A protein surface that mixes greasy side chains with charged ones poses an awkward chemical problem: a binder has to cover the nonpolar parts without stranding a charge away from water. The target here, a DNA binding protein from an unclassified Caudoviricetes virus, offers such a site, built largely from helices and loops.

The target sequence: MTGVNLRLIVAISGKKEVLQEMALMTIEDMKKRFGVDQKTIYNWRKHRGMPFIKIGKEIYFREESIQQWLEQKEKVAK

The starting antibody Fv: VH: EVQLVQSGAEVKKPGASVKVSCKASGYTFLMYVMHWVRQAPGQGLEWIGGIIIVEGKAIYRRKFQGRVTMTADTSTSTVYMELSSLRSEDTAVYYCARAGNEGWAYWGQGTLVTVSS VL: DVQVTQSPSSLSASVGDRVTITCRSSQSVLKGSGFNDLSWYLHKPGKAPQLLIYEISKRASGVPDRFSGSGSGTDFTLTISSLQPEDFATYYCMQSDLMRATFGQGTKVEIK

The two are predicted to dock like this:
Amino acid sequence: MTGVNLRLIVAISGKKEVLQEMALMTIEDMKKRFGVDQKTIYNWRKHRGMPFIKIGKEIYFREESIQQWLEQKEKVAK
Amino acid sequence: EVQLVQSGAEVKKPGASVKVSCKASGYTFLMYVMHWVRQAPGQGLEWIGGIIIVEGKAIYRRKFQGRVTMTADTSTSTVYMELSSLRSEDTAVYYCARAGNEGWAYWGQGTLVTVSS
Amino acid sequence: DVQVTQSPSSLSASVGDRVTITCRSSQSVLKGSGFNDLSWYLHKPGKAPQLLIYEISKRASGVPDRFSGSGSGTDFTLTISSLQPEDFATYYCMQSDLMRATFGQGTKVEIK
Repeated sequence: MTGVNLRLIVAISGKKEVLQEMALMTIEDMKKRFGVDQKTIYNWRKHRGMPFIKIGKEIYFREESIQQWLEQKEKVAK
Repeated sequence: EVQLVQSGAEVKKPGASVKVSCKASGYTFLMYVMHWVRQAPGQGLEWIGGIIIVEGKAIYRRKFQGRVTMTADTSTSTVYMELSSLRSEDTAVYYCARAGNEGWAYWGQGTLVTVSS
Repeated sequence: DVQVTQSPSSLSASVGDRVTITCRSSQSVLKGSGFNDLSWYLHKPGKAPQLLIYEISKRASGVPDRFSGSGSGTDFTLTISSLQPEDFATYYCMQSDLMRATFGQGTKVEIK
């Protein structure tokens, strides 16, 4: 299930269960994880190169990609 | 394996300050919020505040506003909590805890801070 | 400030008893809302608190299935279906939002 029909699967399955199985976070999950508001998540996505997955109008975040993004930023920050 | 290792016990006089450290390992430090919780003798758990590591921003319980400072050093993956103007009622075990989407599953071992005349 | 109140403050029970602890939060917790949560912790003297339940009813990894959480709105319950000797501890509910958290005052469970 490597992303080919992801939009269809999310549309017809229990959304929360599918996202958990694929290790995908919603914007609300990201806000809770980092303790930040939606504007901050938007700025990270638009201006700091945070990776995301867009399916139709919906934005999702793969946990491993976010982890790699943060680790890469930490190494470069010097 | 996730580990949170705190600095050792402290004995302080009223009016002094204490700075407790919490060194994190086994996970990406920036990806989580770190909280501080204390328990005074005969009392329950009390949330003190938390720090958004990636933003370097802390939020404190109002009771502690003005007396507590939380900071993080990303180069050593260590969070610090400093409590100033100590009183005898600040005698407690202080814990760091990592917050995540699946509750606060990881806690430091605790640091006893004793404030006595 | 959110207020979180537990009942009872303490109880004594025998091994095998069903134990019920209640928690009331001044702020409503909506399951699946994503911005606040109700969780339960076990605390023994000399040890760090241990997560039992998050998102009202989800057991944390490694937590025995005799522990269950339920509730909605402002009223929540932790149930221990068959109390074991190792369950002597103080139990706390915690209401949290994006950053802030409030613990209940605790419920001490003593084994007869």

Whether a mutation strengthens, weakens or preserves binding is computed rather than measured, as is every structure. Binder residues carry HC or LC for heavy or light chain, and all others are the target's. Numbering runs sequentially along each chain.

Is it true that HC Thr28→Ser/LC Leu98→Phe is predicted to bind less tightly than the starting baseline? The threonine hydrogen-bonds to target Gln67, and the leucine rests against Lys31 and Lys32. True: predicted binding is far weaker. No reliable bound arrangement emerges, and either mutation could be responsible.

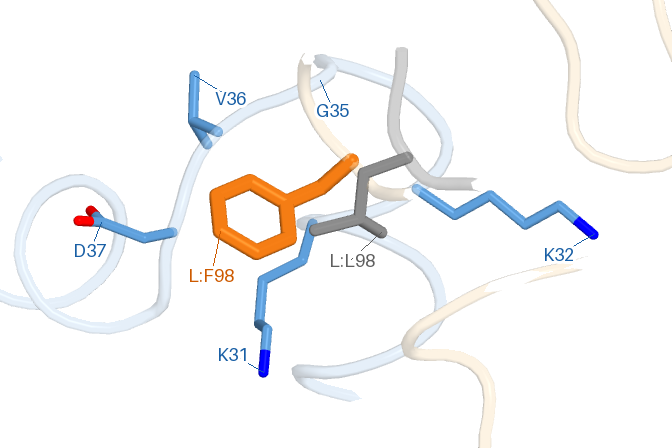
LC Leu98→Phe, with the old side chain in gray, the new in orange, and target Lys31, Lys32 and Asp37 in blue. The close-ups each come from a single predicted structure, whose polar contacts are dashed; the discussion ignores those that don't recur across predictions.

What does HC Asn101→Thr do to modelled binding? This CDR-H3 asparagine hydrogen-bonds to target Arg33 and the backbone of Asp29. The mutation severely impairs predicted binding. Its contacts are uncertain, but threonine may be too short to replace the amide's hydrogen bonds.

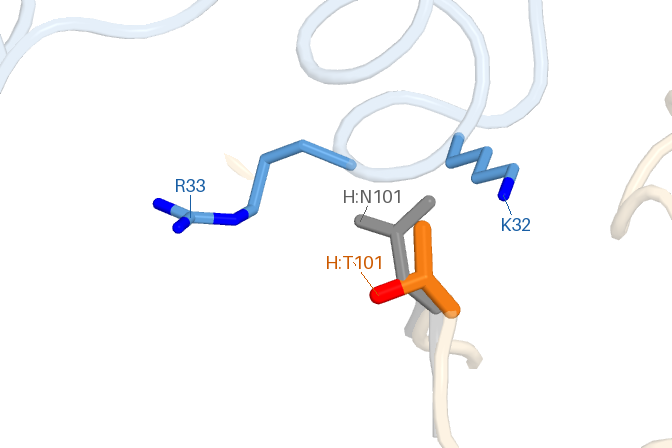
HC Asn101→Thr near target Lys32 and Arg33, with the baseline overlaid on the new pose.

Stronger, weaker or unchanged: where does the prediction put HC Ile52→Arg? The CDR-H2 isoleucine leans on target Val36. Predicted binding is about unchanged, so the baseline stays. Arginine keeps that contact and hydrogen-bonds to the Gly35 backbone, but HC Glu55 loses hold of Trp44, so gains and losses may cancel.

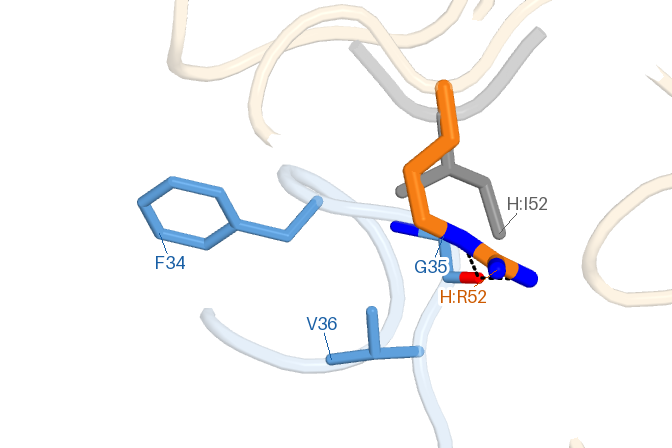
HC Ile52→Arg beside target Phe34, Gly35 and Val36.

Is HC Asn101→Tyr predicted to bind less tightly than the baseline? It replaces the amide that meets target Asp29 and Arg33. Yes, it is predicted to bind far less tightly, with no dependable pose. Since both a small and a large hydroxyl-bearing residue fare badly, asparagine's particular geometry probably matters.

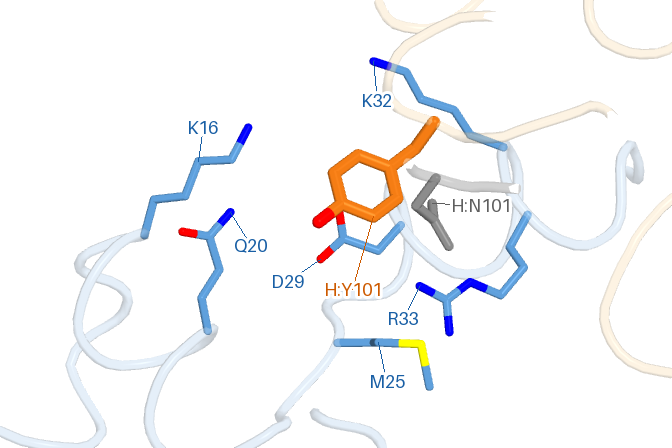
HC Asn101→Tyr with target Met25, Asp29, Lys32 and Arg33.

How does LC Gly34→Tyr affect predicted binding? This CDR-L1 glycine only grazes target Glu28 and Lys32. Modelled binding weakens. The ring cannot be placed with confidence, though it may crowd the interface, or the loop may need glycine's flexibility.

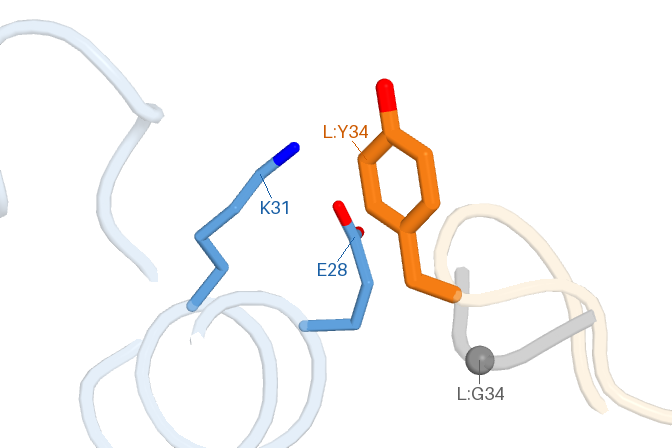
LC Gly34→Tyr near target Glu28 and Lys31.

Is HC Thr28→Asp/HC Glu55→Leu modelled as a stronger binder, a weaker one or neither? The threonine bonds to target Gln67, while the CDR-H2 glutamate hydrogen-bonds to Trp44 and forms a salt bridge with Arg48. It is predicted to be much weaker, with no settled interface. Leucine can make neither of glutamate's polar interactions, a plausible cost, although the aspartate may contribute.

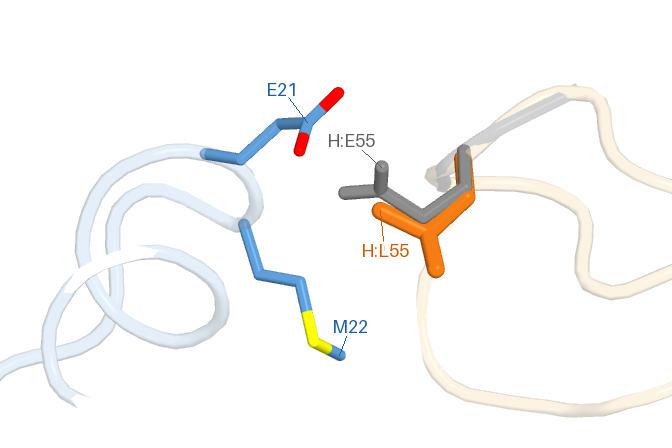
HC Glu55→Leu near target Glu21 and Met22, with the baseline overlaid on the new pose.

True or false: HC Met31→Phe loosens predicted binding? This CDR-H1 methionine nestles among target Phe34, Glu63, Ile66, Gln67 and Leu70. False: computed binding is roughly equal, and methionine stays. The ring loses Glu63 but adds Met25 and Arg33, suggesting that this largely nonpolar patch accepts either large hydrophobic residue.

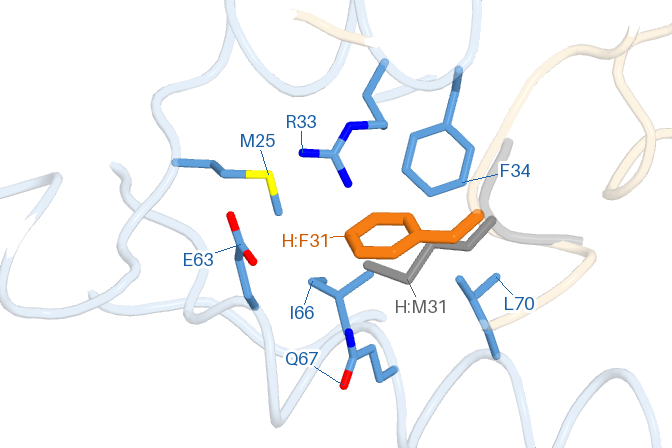
HC Met31→Phe among target Met25, Phe34, Ile66 and Leu70.

What happens with HC Val33→Ile/HC Glu55→Asp? The valine touches target Phe34, and the glutamate holds Trp44 and Arg48. Predicted binding falls sharply, leaving no trustworthy contacts. Both mutations preserve chemistry, so size is the suspect: isoleucine may be too bulky, aspartate too short, or both.

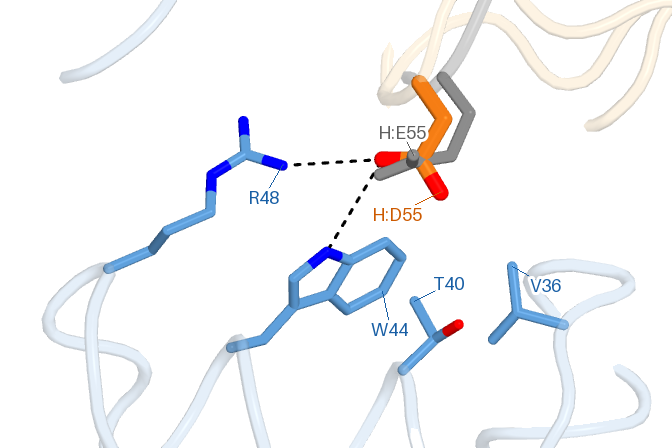
HC Glu55→Asp with target Val36, Thr40, Trp44 and Arg48.

Would you file the predicted binding of HC Glu55→Thr/HC Asn101→Thr under stronger, weaker or unchanged? The glutamate engages target Trp44 and Arg48, the asparagine Asp29 and Arg33. Weaker is the prediction, possibly through lost polar bonds. With the pose uncertain, contacts cannot explain why the pair suffers less than HC Asn101→Thr alone.

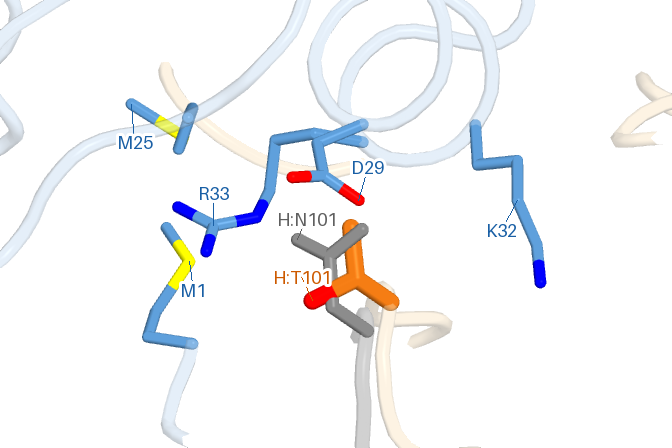
HC Asn101→Thr with target Met25, Asp29, Lys32 and Arg33.

Is it true that LC Ser33→Asn/LC Phe35→Thr is computed to bind less tightly? Neither original CDR-L1 residue touches the target consistently. False: it is predicted to bind more tightly and becomes the baseline. The threonine brushes target Glu28 and Lys31, the asparagine finds no lasting partner, and HC Glu102 now meets Met1. A small polar residue may suit this charged edge, though such light contacts explain little.

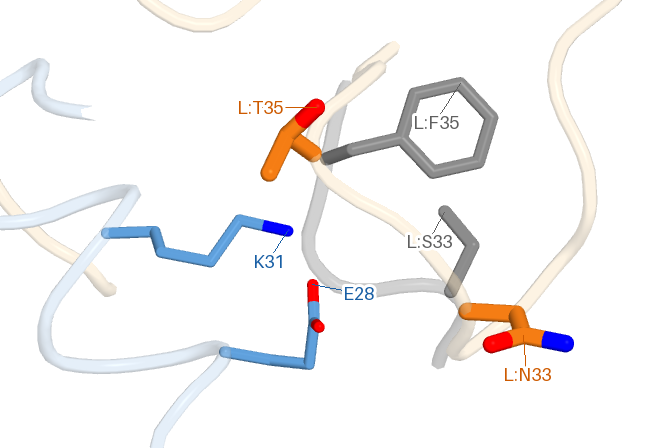
LC Ser33→Asn/LC Phe35→Thr with target Glu28 and Lys31.

What does HC Met31→Val/LC Leu98→Gln do to this baseline? The methionine fills the patch around target Phe34, Ile66 and Leu70, while the CDR-L3 leucine touches Lys31 and Gly35. The pair greatly impairs modelled binding, and no clear pose results. Valine may underfill the patch, or glutamine may give up useful nonpolar contact.

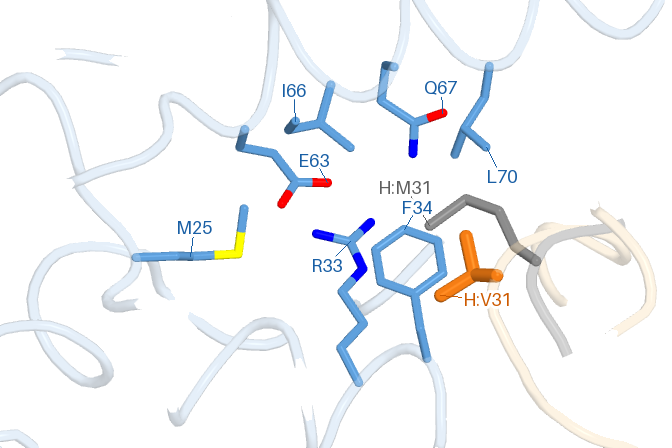
HC Met31→Val among target Met25, Phe34, Ile66 and Leu70.

Gain, loss or no change: which describes HC Glu55→Arg/LC Asp37→Ser? The glutamate lies against target Trp44 and pairs with Arg48, and the aspartate pairs with Lys32. A large loss is predicted. The new contacts are unresolved, but removing both salt bridges and bringing a positive charge toward Arg48 could account for it.

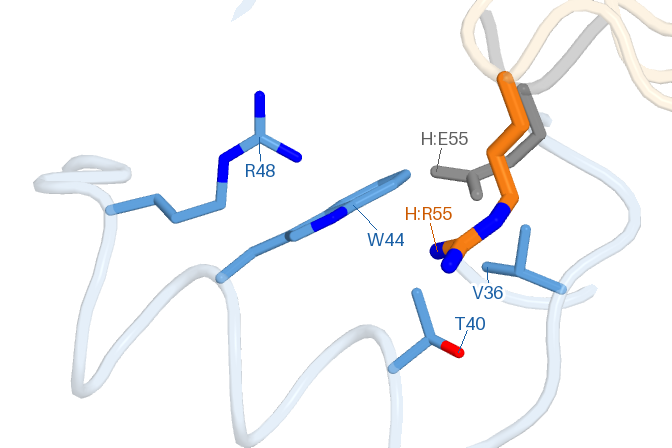
HC Glu55→Arg with target Val36, Thr40, Trp44 and Arg48.

Is HC Val54→Ala/LC Asn33→Ser predicted to bind less tightly than the baseline? The CDR-H2 valine sits against target Phe34 and Trp44, while the asparagine, reverting here to serine, has no regular partner. No: predicted binding is tighter, and this design becomes the baseline. Alanine keeps both aromatic contacts, and serine shows no steady contact in this design. A smaller side chain may fit the rings more comfortably, though neither mutation is tested alone.

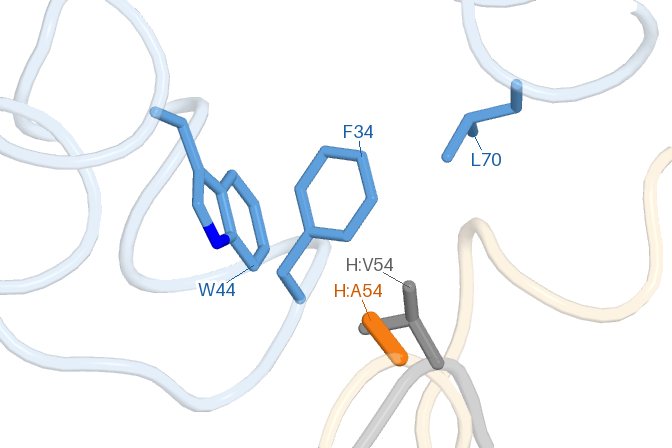
HC Val54→Ala beside target Phe34, Trp44 and Leu70.

How does HC Val33→Ala change modelled binding? This CDR-H1 valine also rests on target Phe34. The mutation greatly enhances predicted binding and is carried forward. The alanine's backbone hydrogen-bonds to that of target Arg33. HC Asn101 shifts its bond from the backbone of Asp29 to the side chain and gains contact with Lys32, while LC Asp37 loses its salt bridge. Trimming the valine probably lets the two backbones approach.

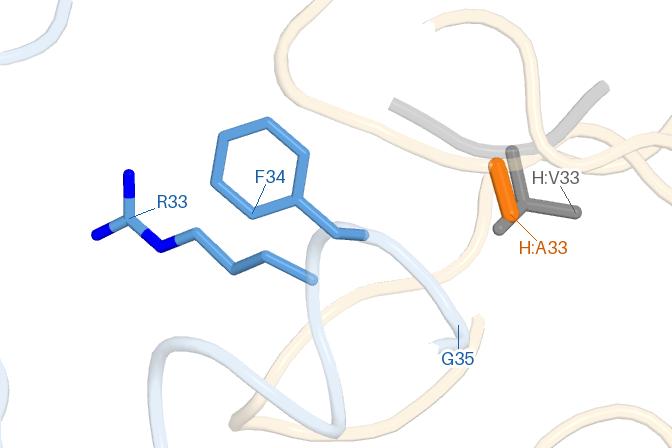
HC Val33→Ala beside target Arg33, Phe34 and Gly35.

Is HC Met31→Asp/HC Ile51→Tyr predicted to be stronger, weaker or the same? The methionine contacts target Met25, Phe34, Glu63, Ile66 and Leu70, whereas the isoleucine has no consistent target contact. The design is computed to be far weaker, without a credible pose. Burying a carboxylate in a greasy patch near Glu63 is probably costly, and tyrosine could also distort CDR-H2.

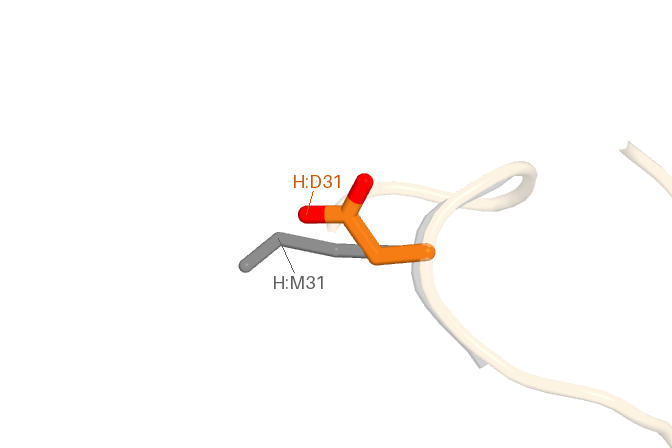
HC Met31→Asp, with the baseline overlaid on the new pose.

True or false: HC Ala33→Tyr/HC Glu55→Lys weakens modelled binding? The alanine makes the backbone bond to target Arg33, and the glutamate holds Trp44 and Arg48. True: predicted binding drops steeply, and the pose is uncertain. Tyrosine may push the backbones apart, while lysine may repel Arg48.

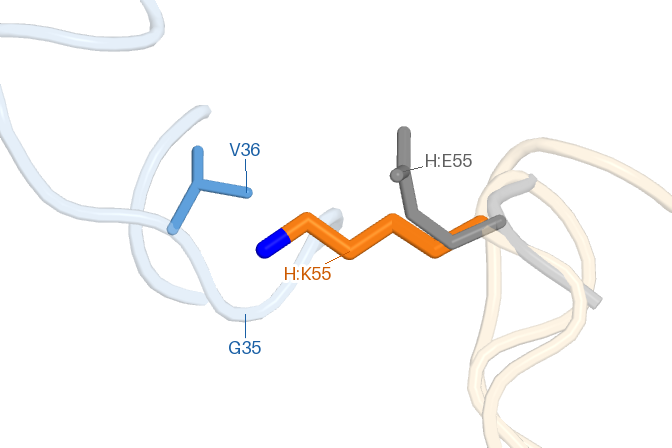
HC Glu55→Lys near target Gly35 and Val36, with the baseline overlaid on the new pose.

The best design overall carries HC Val33→Ala/HC Val54→Ala/LC Phe35→Thr. It is predicted to bind far better than the start, with a confidently modelled interface.

Its sequence: VH: EVQLVQSGAEVKKPGASVKVSCKASGYTFLMYAMHWVRQAPGQGLEWIGGIIIAEGKAIYRRKFQGRVTMTADTSTSTVYMELSSLRSEDTAVYYCARAGNEGWAYWGQGTLVTVSS VL: DVQVTQSPSSLSASVGDRVTITCRSSQSVLKGSGTNDLSWYLHKPGKAPQLLIYEISKRASGVPDRFSGSGSGTDFTLTISSLQPEDFATYYCMQSDLMRATFGQGTKVEIK

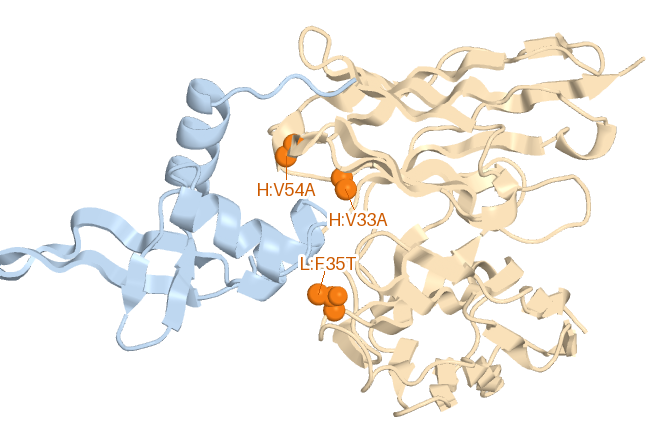
The whole complex, with the target pale blue, the binder pale orange and the side chains that differ from the start as orange spheres.

For this target, the predictions favor an interface carried mainly by the heavy chain. HC position 31 suits a large hydrophobic residue, methionine or phenylalanine, against target Phe34, Ile66 and Leu70. HC Asn101 supplies hydrogen bonds to Thr2, Asp29 and Arg33, and neither threonine nor tyrosine substitutes for it. HC Glu55 pairs with Trp44 and Arg48; every design replacing it fares worse, though always alongside another mutation.

Around target Phe34, the predictions favor small side chains: clearly alanine at HC 33, where the backbones meet, and probably at HC 54. The light chain lines the charged edge, with LC Ser33 and LC Thr35 at target Lys31 and LC Glu55 opposite Lys32. The changes to avoid appear to be bulk at HC 33 or LC 34, a short or charged residue at HC 31, and positive charge facing target Arg48.